# Designing a nanobody against a Pandoraea RNase A-like protein

The target is an RNase A-like domain-containing protein from Pandoraea pulmonicola.

Target sequence: MSEEDLANRLATSNVSSASTFADRATAETAVSAAVNSNKPAIQSYLSGKSSGYLAIEYTSPTPVGTSLNRGATSATSVNNVRVVITKDPTMSTSYRIVTGYPYQ

Starting nanobody, numbered sequentially along the chain: QVQLVESGGGLVQAGGSLRLSCAASGSTSSIDPMGWYRQAPGKERELVAAIISDGGNTYYADSVKGRFTISRDNAKNTVYLQMNSLKPEDTAVYYCAALDRRTRTSYWGQGTQVTVSS

Here is the predicted structure of the unmutated complex.
Amino acid sequence: MSEEDLANRLATSNVSSASTFADRATAETAVSAAVNSNKPAIQSYLSGKSSGYLAIEYTSPTPVGTSLNRGATSATSVNNVRVVITKDPTMSTSYRIVTGYPYQ
Amino acid sequence: QVQLVESGGGLVQAGGSLRLSCAASGSTSSIDPMGWYRQAPGKERELVAAIISDGGNTYYADSVKGRFTISRDNAKNTVYLQMNSLKPEDTAVYYCAALDRRTRTSYWGQGTQVTVSS
Repeated sequence: MSEEDLANRLATSNVSSASTFADRATAETAVSAAVNSNKPAIQSYLSGKSSGYLAIEYTSPTPVGTSLNRGATSATSVNNVRVVITKDPTMSTSYRIVTGYPYQ
Repeated sequence: QVQLVESGGGLVQAGGSLRLSCAASGSTSSIDPMGWYRQAPGKERELVAAIISDGGNTYYADSVKGRFTISRDNAKNTVYLQMNSLKPEDTAVYYCAALDRRTRTSYWGQGTQVTVSS
């Protein structure tokens, strides 16, 4: 996804930033690392009474993608990953990944 | 602070259609994803559909794929759930749900009842 695509998302929305992973392999690695780094938080969420989303975060030692902030002239490389999950009792893990994205 | 206001629920015969709306207001610049959960009597609340800000990434529960479509009007901060080919099994209270990416706070609407009669 190009920097122009990121700018278009900002132009058509109210969000403060738009971001994309470098490629699918990078996204899969980053999402997996986020899950592995947050197992206690995920377990607490699964055993609790929350019925909504859980957001978990991971900071990669290497860039995972780019982010364009509203008002900025160019996108920047970013290392942070956020993954959003929901409870799903049909999964062997009891949760399902809803989305993941890099952020600044 | 974010407020979510739902509309569009009601009673419909099986095979019919409904369109749910969820308008977000307040400090919405970091809200993502937005979507719909539903809860039928005696069942746990389940995620039905979600959309993220790029408009190209969506999630659907297997039970609604091909029948429900989620969409977003970014200018109005409004998410729609078009529900076609409704079945009695779709009967539930539908809740709009949104995540604030900065604070990781979840916001919920009041819920809107969808009843599908056979």

Every structure and effect described here comes from computer prediction rather than measurement.

## The CDR loops and target Y53

Round 1 tests D32W/Y59K/L99W in the binder. D32 grazes target Y101, Y59 packs against and hydrogen-bonds to target R96, and L99 rests on target Y53 and V84. Computed binding goes down sharply from the starting design, our initial reference. The variant has no reliable pose. Two bulky tryptophans could crowd the interface, but the substitutions cannot be judged separately here.

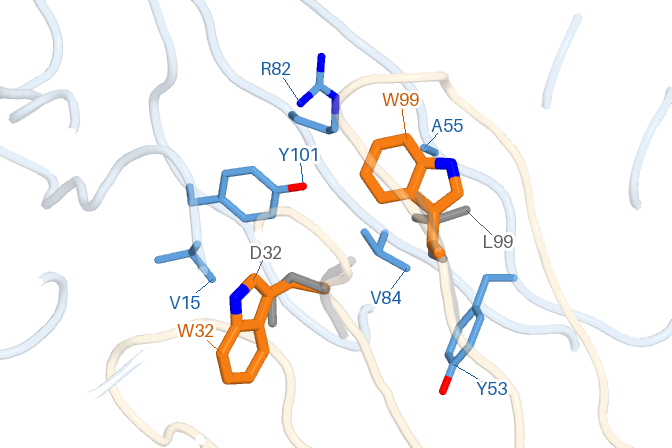
Binder L99W and D32W near target V15, Y53, V84 and Y101, with old side chains gray, new ones orange and target residues blue. Here and below, any dashes link polar atoms that lie close in one sampled model; the text follows the consensus of the predictions, so the two can differ.

Round 2 takes Y59K alone, replacing the CDR2 ring that lies against target R96. It comes out behind in the prediction, again without a dependable pose. Lysine probably suits this site poorly because it gives up the aromatic surface and brings a positive charge toward an arginine.

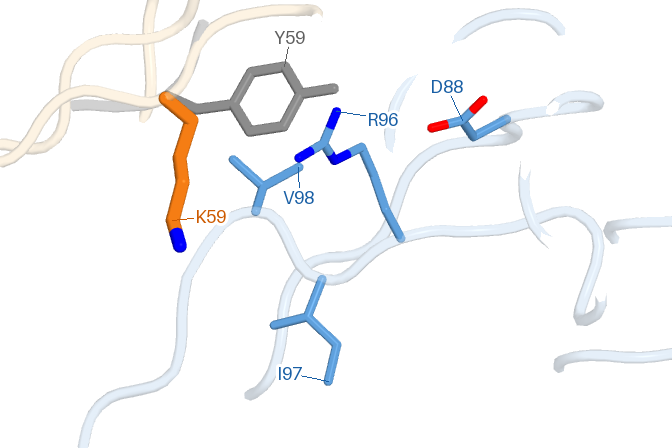
Binder Y59K beside target D88, R96, I97 and V98.

In round 3, A97V enlarges a CDR3 residue that only brushes target Y53. Computed binding stays about level, so the reference is unchanged. Valine packs on that tyrosine and binder S106 gains a hydrogen bond to its backbone, while binder S29 loses its backbone bond to target S16. The gains and losses may cancel.

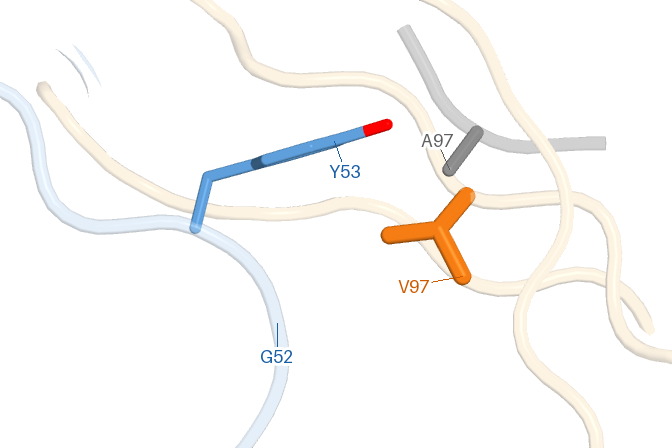
Binder A97V next to target G52 and Y53.

Round 4 makes P33F in CDR1, where the proline sits against target Y53 and V84. The variant falls far behind in the prediction and cannot be placed with confidence. Phenylalanine is probably too large for this spot, and removing proline may also loosen the loop.

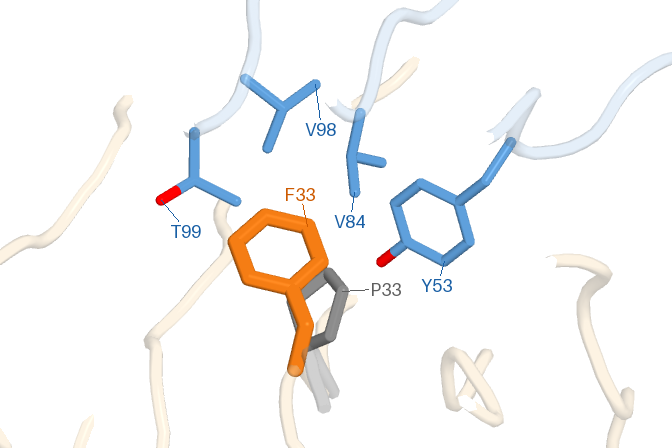
Binder P33F near target Y53, V84, V98 and T99.

Round 5 combines S53L/A97I/R101E. Binder S53 lightly touches target V15, and A97 lightly touches target Y53. Binder R101 packs on target Y101 and makes a backbone hydrogen bond to target R82, despite their like charges. Computed binding goes down steeply, and no reliable pose emerges. Reversing the charge near R82 looks sensible on paper, but the accompanying substitutions hide its own effect.

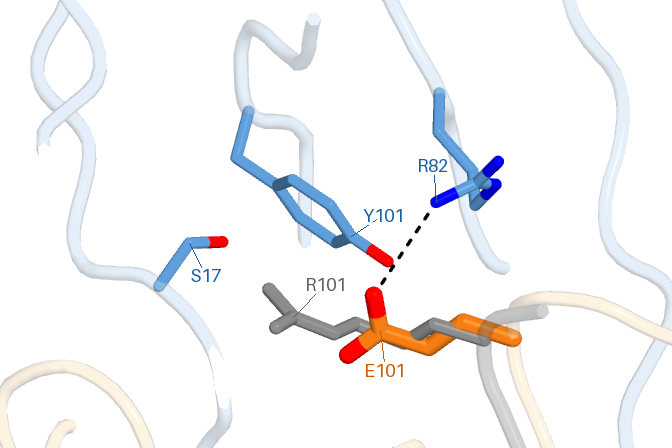
Binder R101E with target S17, R82 and Y101.

## The target surface around R9, V15 and Y101

Round 6 is S29N, at a CDR1 residue whose backbone hydrogen-bonds to that of target S16. The prediction barely moves, and the reference stays. Asparagine keeps the same bond, as is reasonable for a contact that does not use the side chain.

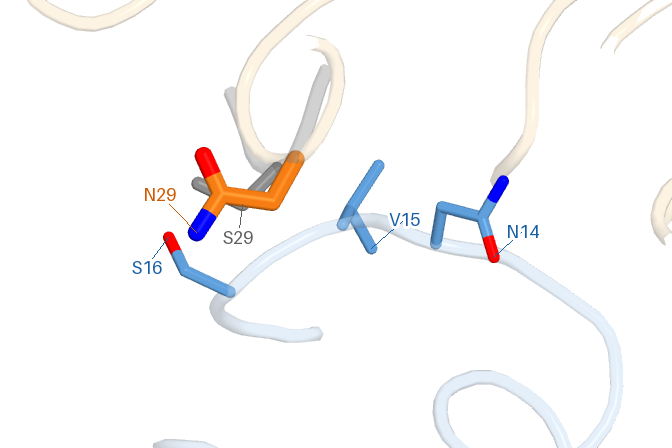
Binder S29N alongside target N14, V15 and S16.

Round 7 introduces G55T at a CDR2 glycine with no consistent target contact. Computed binding goes up, and this design becomes the reference. Threonine packs on target Y101, and binder D32 and S53 settle against target V15. Binder D54 trades its salt bridge with target R9 for a backbone hydrogen bond, and binder Y59 loses its hydrogen bond to target R96. The added packing, perhaps with a less flexible loop, seems to outweigh those losses.

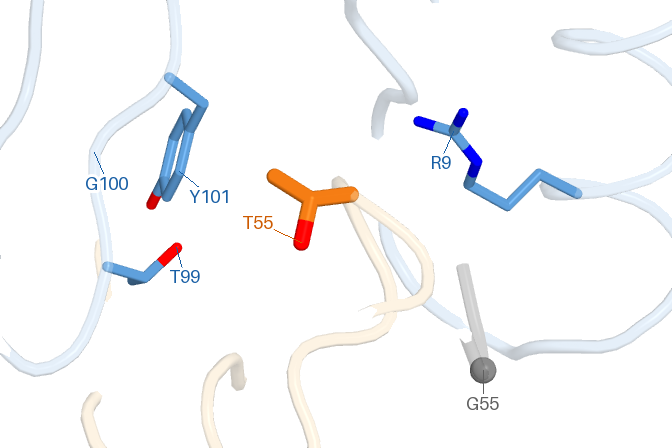
Binder G55T near target R9, T99, G100 and Y101.

In round 8 the substitutions are D32L/I52G/G56S. Binder D32 now leans on target V15, I52 packs on target T99, and G56 skims target R9. The combination comes out far behind in the prediction, with no trustworthy pose. Stripping away the isoleucine side chain is a plausible cause, though it is not tested alone.

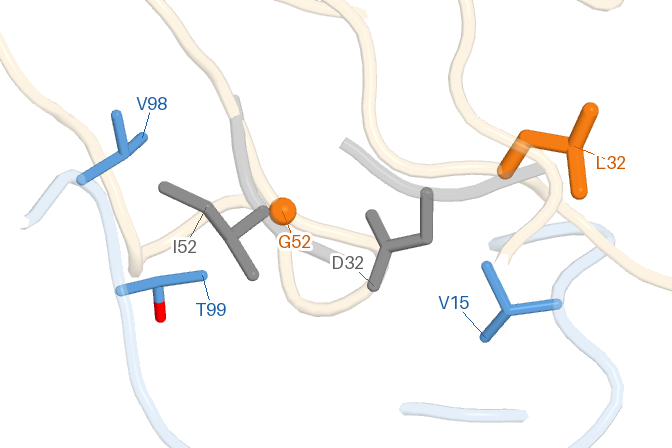
Binder I52G and D32L near target V15, V98 and T99.

## CDR3 and the neighboring loops

Round 9 tests D100L, at a CDR3 aspartate that makes no lasting contact with the target. Computed binding goes down by a large margin. Leucine makes none either, yet binder D32 and S53 leave target V15, and binder S29 loses its bond to target S16. Local contacts do not explain this; the aspartate may help hold the loops in shape.

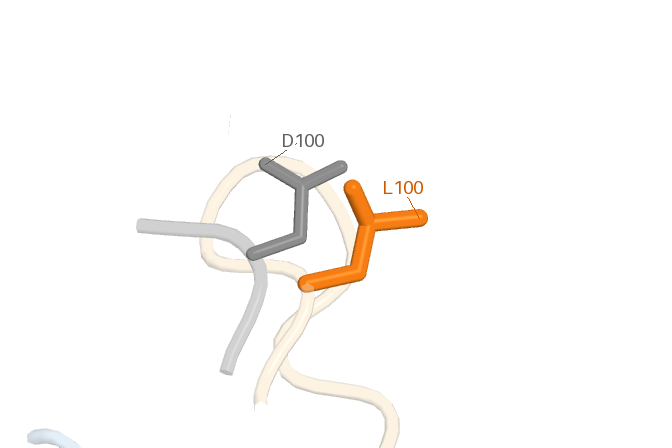
Binder D100L, with no target residue close enough to draw.

Round 10 brings together S53L/T55S/S106N. In the reference, binder S53 packs on target V15, T55 packs on target Y101, and S106 just reaches target Y53. Computed binding is essentially unchanged, and none of the substitutions is kept. N106 packs on target G52 and Y53 and hydrogen-bonds to the latter's backbone, but L53 and S55 make only glancing contacts. A flat result can conceal opposing effects.

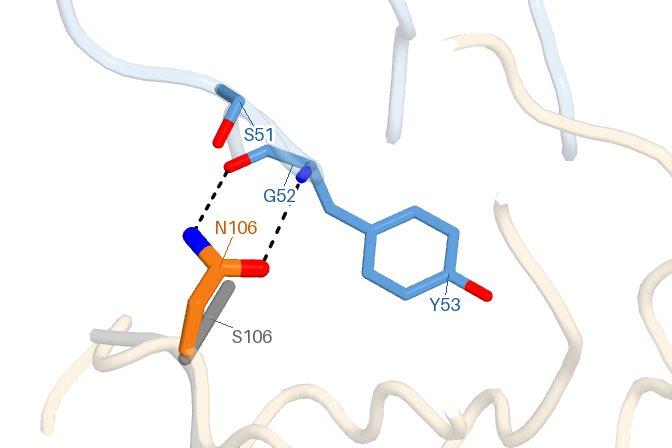
Binder S106N beside target S51, G52 and Y53.

Round 11 makes T103S at another CDR3 position with no steady target contact. The variant draws level with the reference in the prediction and is not carried forward. Serine also stays clear of the target, so the lost methyl group apparently matters little.

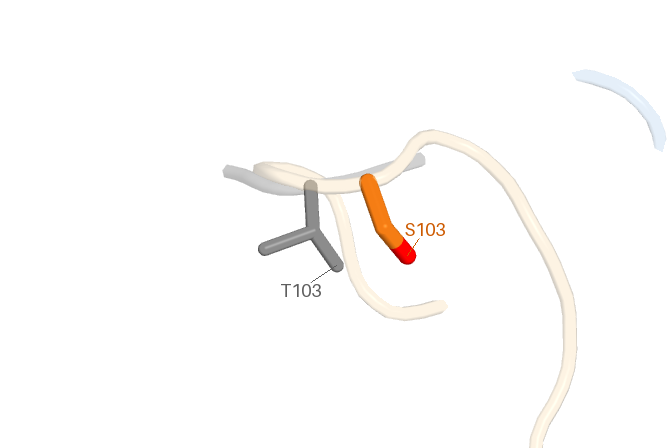
Binder T103S, with no target residue within drawing range.

In round 12, L99G removes the binder side chain that packs on target Y53 and V84. Computed binding holds roughly steady, leaving the reference in place. Glycine hardly reaches the tyrosine, but the backbone of binder G35 now hydrogen-bonds to it, and binder I52 gains packing on target Y101. Other contacts are lost, so the interface seems to absorb the substitution by rearranging.

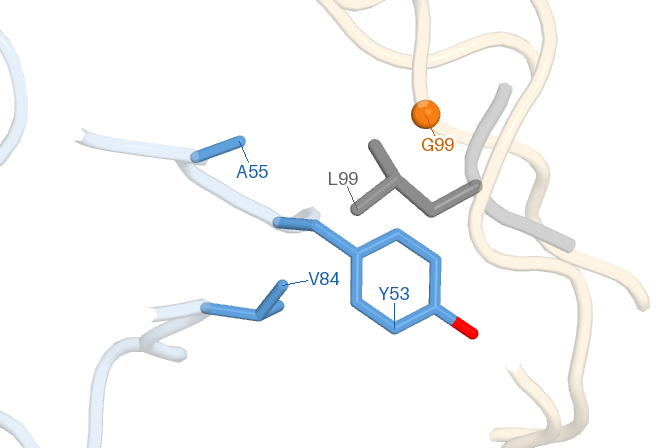
Binder L99G near target Y53, A55 and V84.

## Contacts with target Y53, T99 and Y101

Round 13 tries T55E, replacing the binder threonine that rests on target Y101. It comes out behind in the prediction. Glutamate hydrogen-bonds to target T99 but gives up the packing, and neighboring binder D54 loses its contacts with target A18 and S19. A long, charged side chain beside an aspartate probably disturbs the loop's fit.

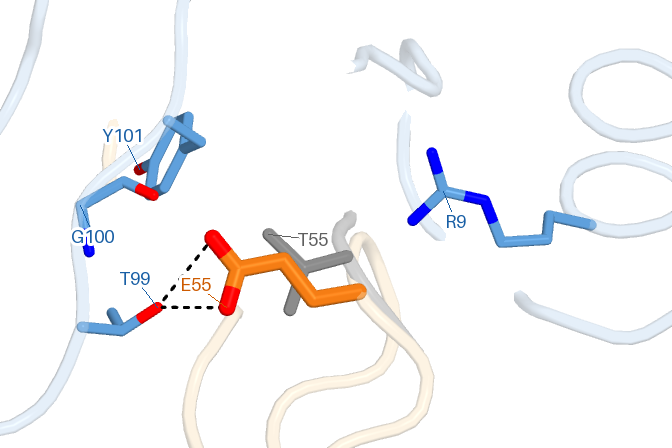
Binder T55E with target R9, T99, G100 and Y101.

Round 14 tests A97I alone, at the binder alanine that brushes target Y53. Computed binding goes down markedly. Isoleucine packs on the tyrosine, but binder Y37 loses its hydrogen bond to that residue's backbone, and binder D62 loses a salt bridge with target R96. Valine was tolerated in the starting design, so the space may have a tight size limit. This substitution could also account for much of the drop in round 5.

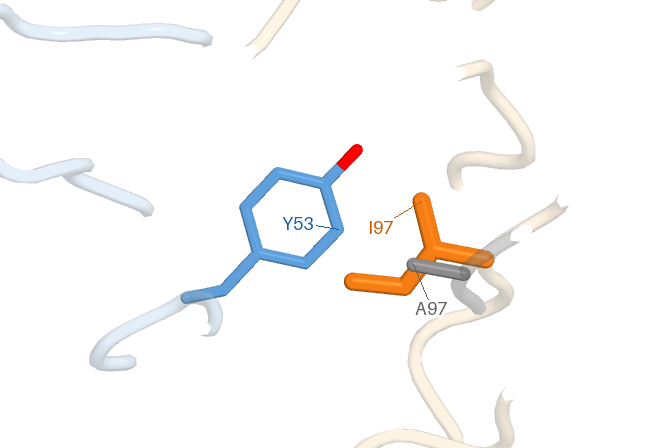
Binder A97I against target Y53.

Round 15 applies G35L/D54W/Y59I. Binder G35 lies at the edge of target Y53, and Y59 packs on target R96 and V98. Binder D54 hydrogen-bonds to target R9, S17 and S19 and packs on target A18 and Y101. The variant lands far behind in the prediction, without a credible pose. Tryptophan is unlikely to reproduce the aspartate's polar network, although either of the other substitutions could contribute.

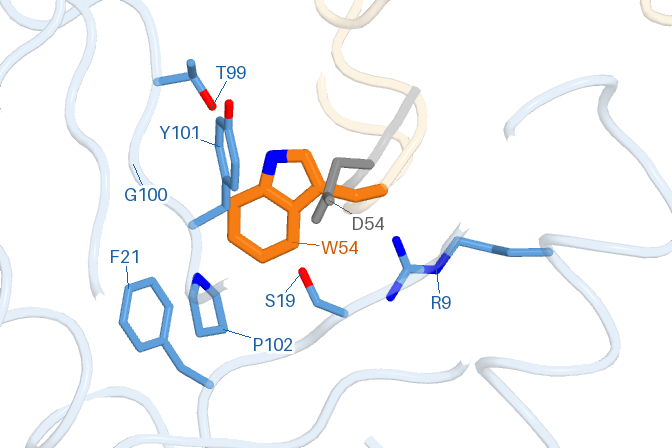
Binder D54W near target R9, S19, F21, T99 and Y101.

Round 16 is D32G/I52T/R101H. Binder D32 packs on target V15 and I52 on target T99, while R101 hydrogen-bonds to target S16 and packs on target Y101, close to target R82. Computed binding goes down heavily, and the pose is uncertain. Each replacement is smaller than the original, so lost packing is a possible shared cause.

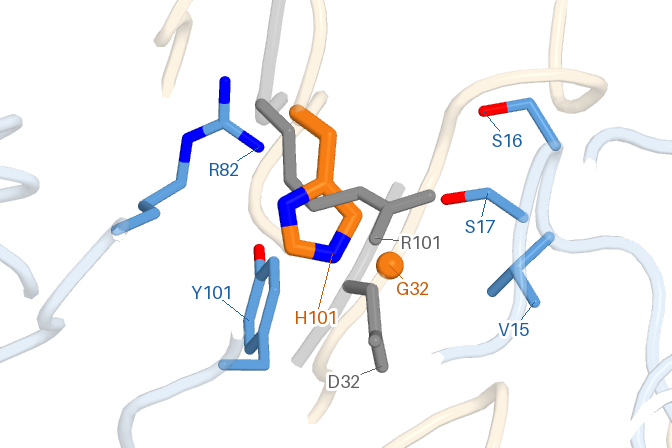
Binder R101H and D32G near target V15, S16, S17, R82 and Y101.

## CDR2 and the framework face

Round 17 isolates S53L, at the binder serine that packs on target V15. It comes out ahead in the prediction and becomes the reference. Leucine itself scarcely touches V15, but the whole pose shifts. The backbone of binder G35 hydrogen-bonds to target Y53, binder A50 packs on that tyrosine, and framework E44 reaches target P89, while binder S29 and D32 lose their contacts with target S16 and V15. The benefit appears indirect, arising from how the nanobody sits.

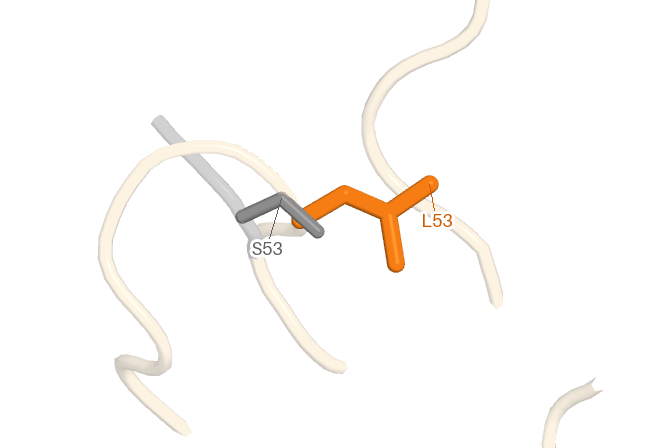
Binder S53L, with no target residue near enough to show.

Round 18 makes L53V/Y59F/S106N. Binder L53 grazes target V15, Y59 packs on target R96 and V98, and S106 hydrogen-bonds to the backbone of target S51 and Y53. Computed binding goes up, and all three substitutions enter the reference. V53 remains peripheral, F59 keeps the ring on V98, and N106 packs on target G52 and Y53 while retaining the bond to the Y53 backbone. Binder T55 also gains packing on target S17. Closer packing may explain the gain, but no single substitution can be credited.

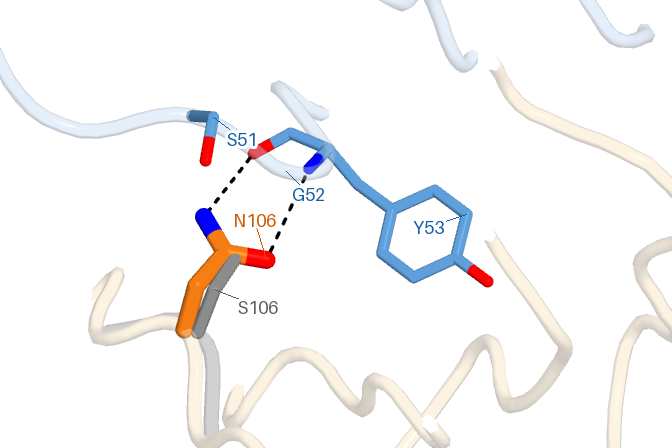
Binder S106N with target S51, G52 and Y53.

Round 19 tests M34L/I52D/T103S. Binder M34 barely meets target Y53, I52 packs on target T99 and Y101, and T103 has no stable contact. This variant comes out behind in the prediction and is set aside. D52 hydrogen-bonds to target T99 but no longer packs on Y101, and the pose shifts, undoing the contacts that binder G35, E44 and A50 gained in round 17. Placing a charge at a hydrophobic contact is the likeliest cause, though it is not isolated.

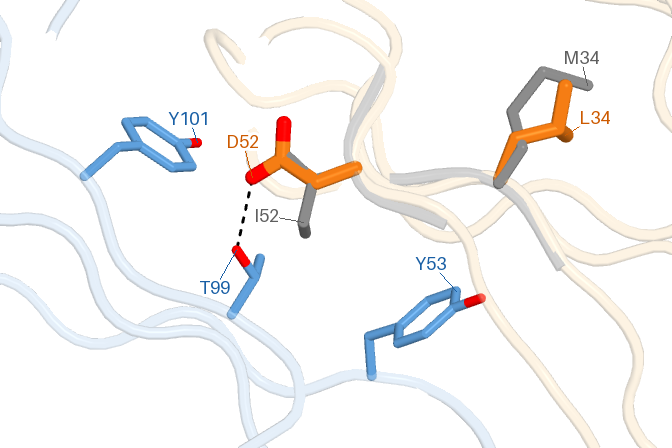
Binder I52D and M34L near target Y53, T99 and Y101.

## What the target asks of a binder

The best design is that of round 18, carrying S53V/G55T/Y59F/S106N relative to the start. It comes out far ahead of the starting nanobody in the prediction, with a confidently modelled interface.

Final sequence: QVQLVESGGGLVQAGGSLRLSCAASGSTSSIDPMGWYRQAPGKERELVAAIIVDTGNTFYADSVKGRFTISRDNAKNTVYLQMNSLKPEDTAVYYCAALDRRTRTNYWGQGTQVTVSS

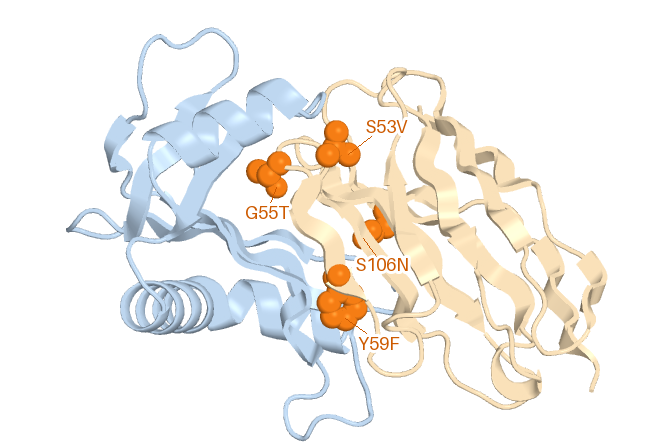
The final complex, with the target pale blue, the binder pale orange and the side chains that differ from the start as orange spheres.

The predictions favor a close fit around target Y53. Binder P33, Y37, L47, A50, A97, L99 and N106 pack on it, and G35 and N106 form hydrogen bonds to it. Position 33 does better as proline than as phenylalanine, and position 97 should stay small, while L99 appears dispensable. The framework extends this patch, with Y37 hydrogen-bonding to target T86 and W108 covering target S51 and G52.

Along target V98, T99 and Y101, the favored binder side chains are uncharged: an aromatic ring at 59, isoleucine at 52 and threonine at 55. The evidence for I52 comes only from combined substitutions, as does that for keeping D54, whose backbone pairs with target S16 and S17, and R101, which packs on target A55 and R82. A hydrophobic residue at binder position 53 seems to help through the overall pose.

The predictions argue against bulk crowding target Y53, against lysine at binder position 59 or glutamate at 55, and against replacing binder D100 with leucine, even though that residue makes no steady contact with the target.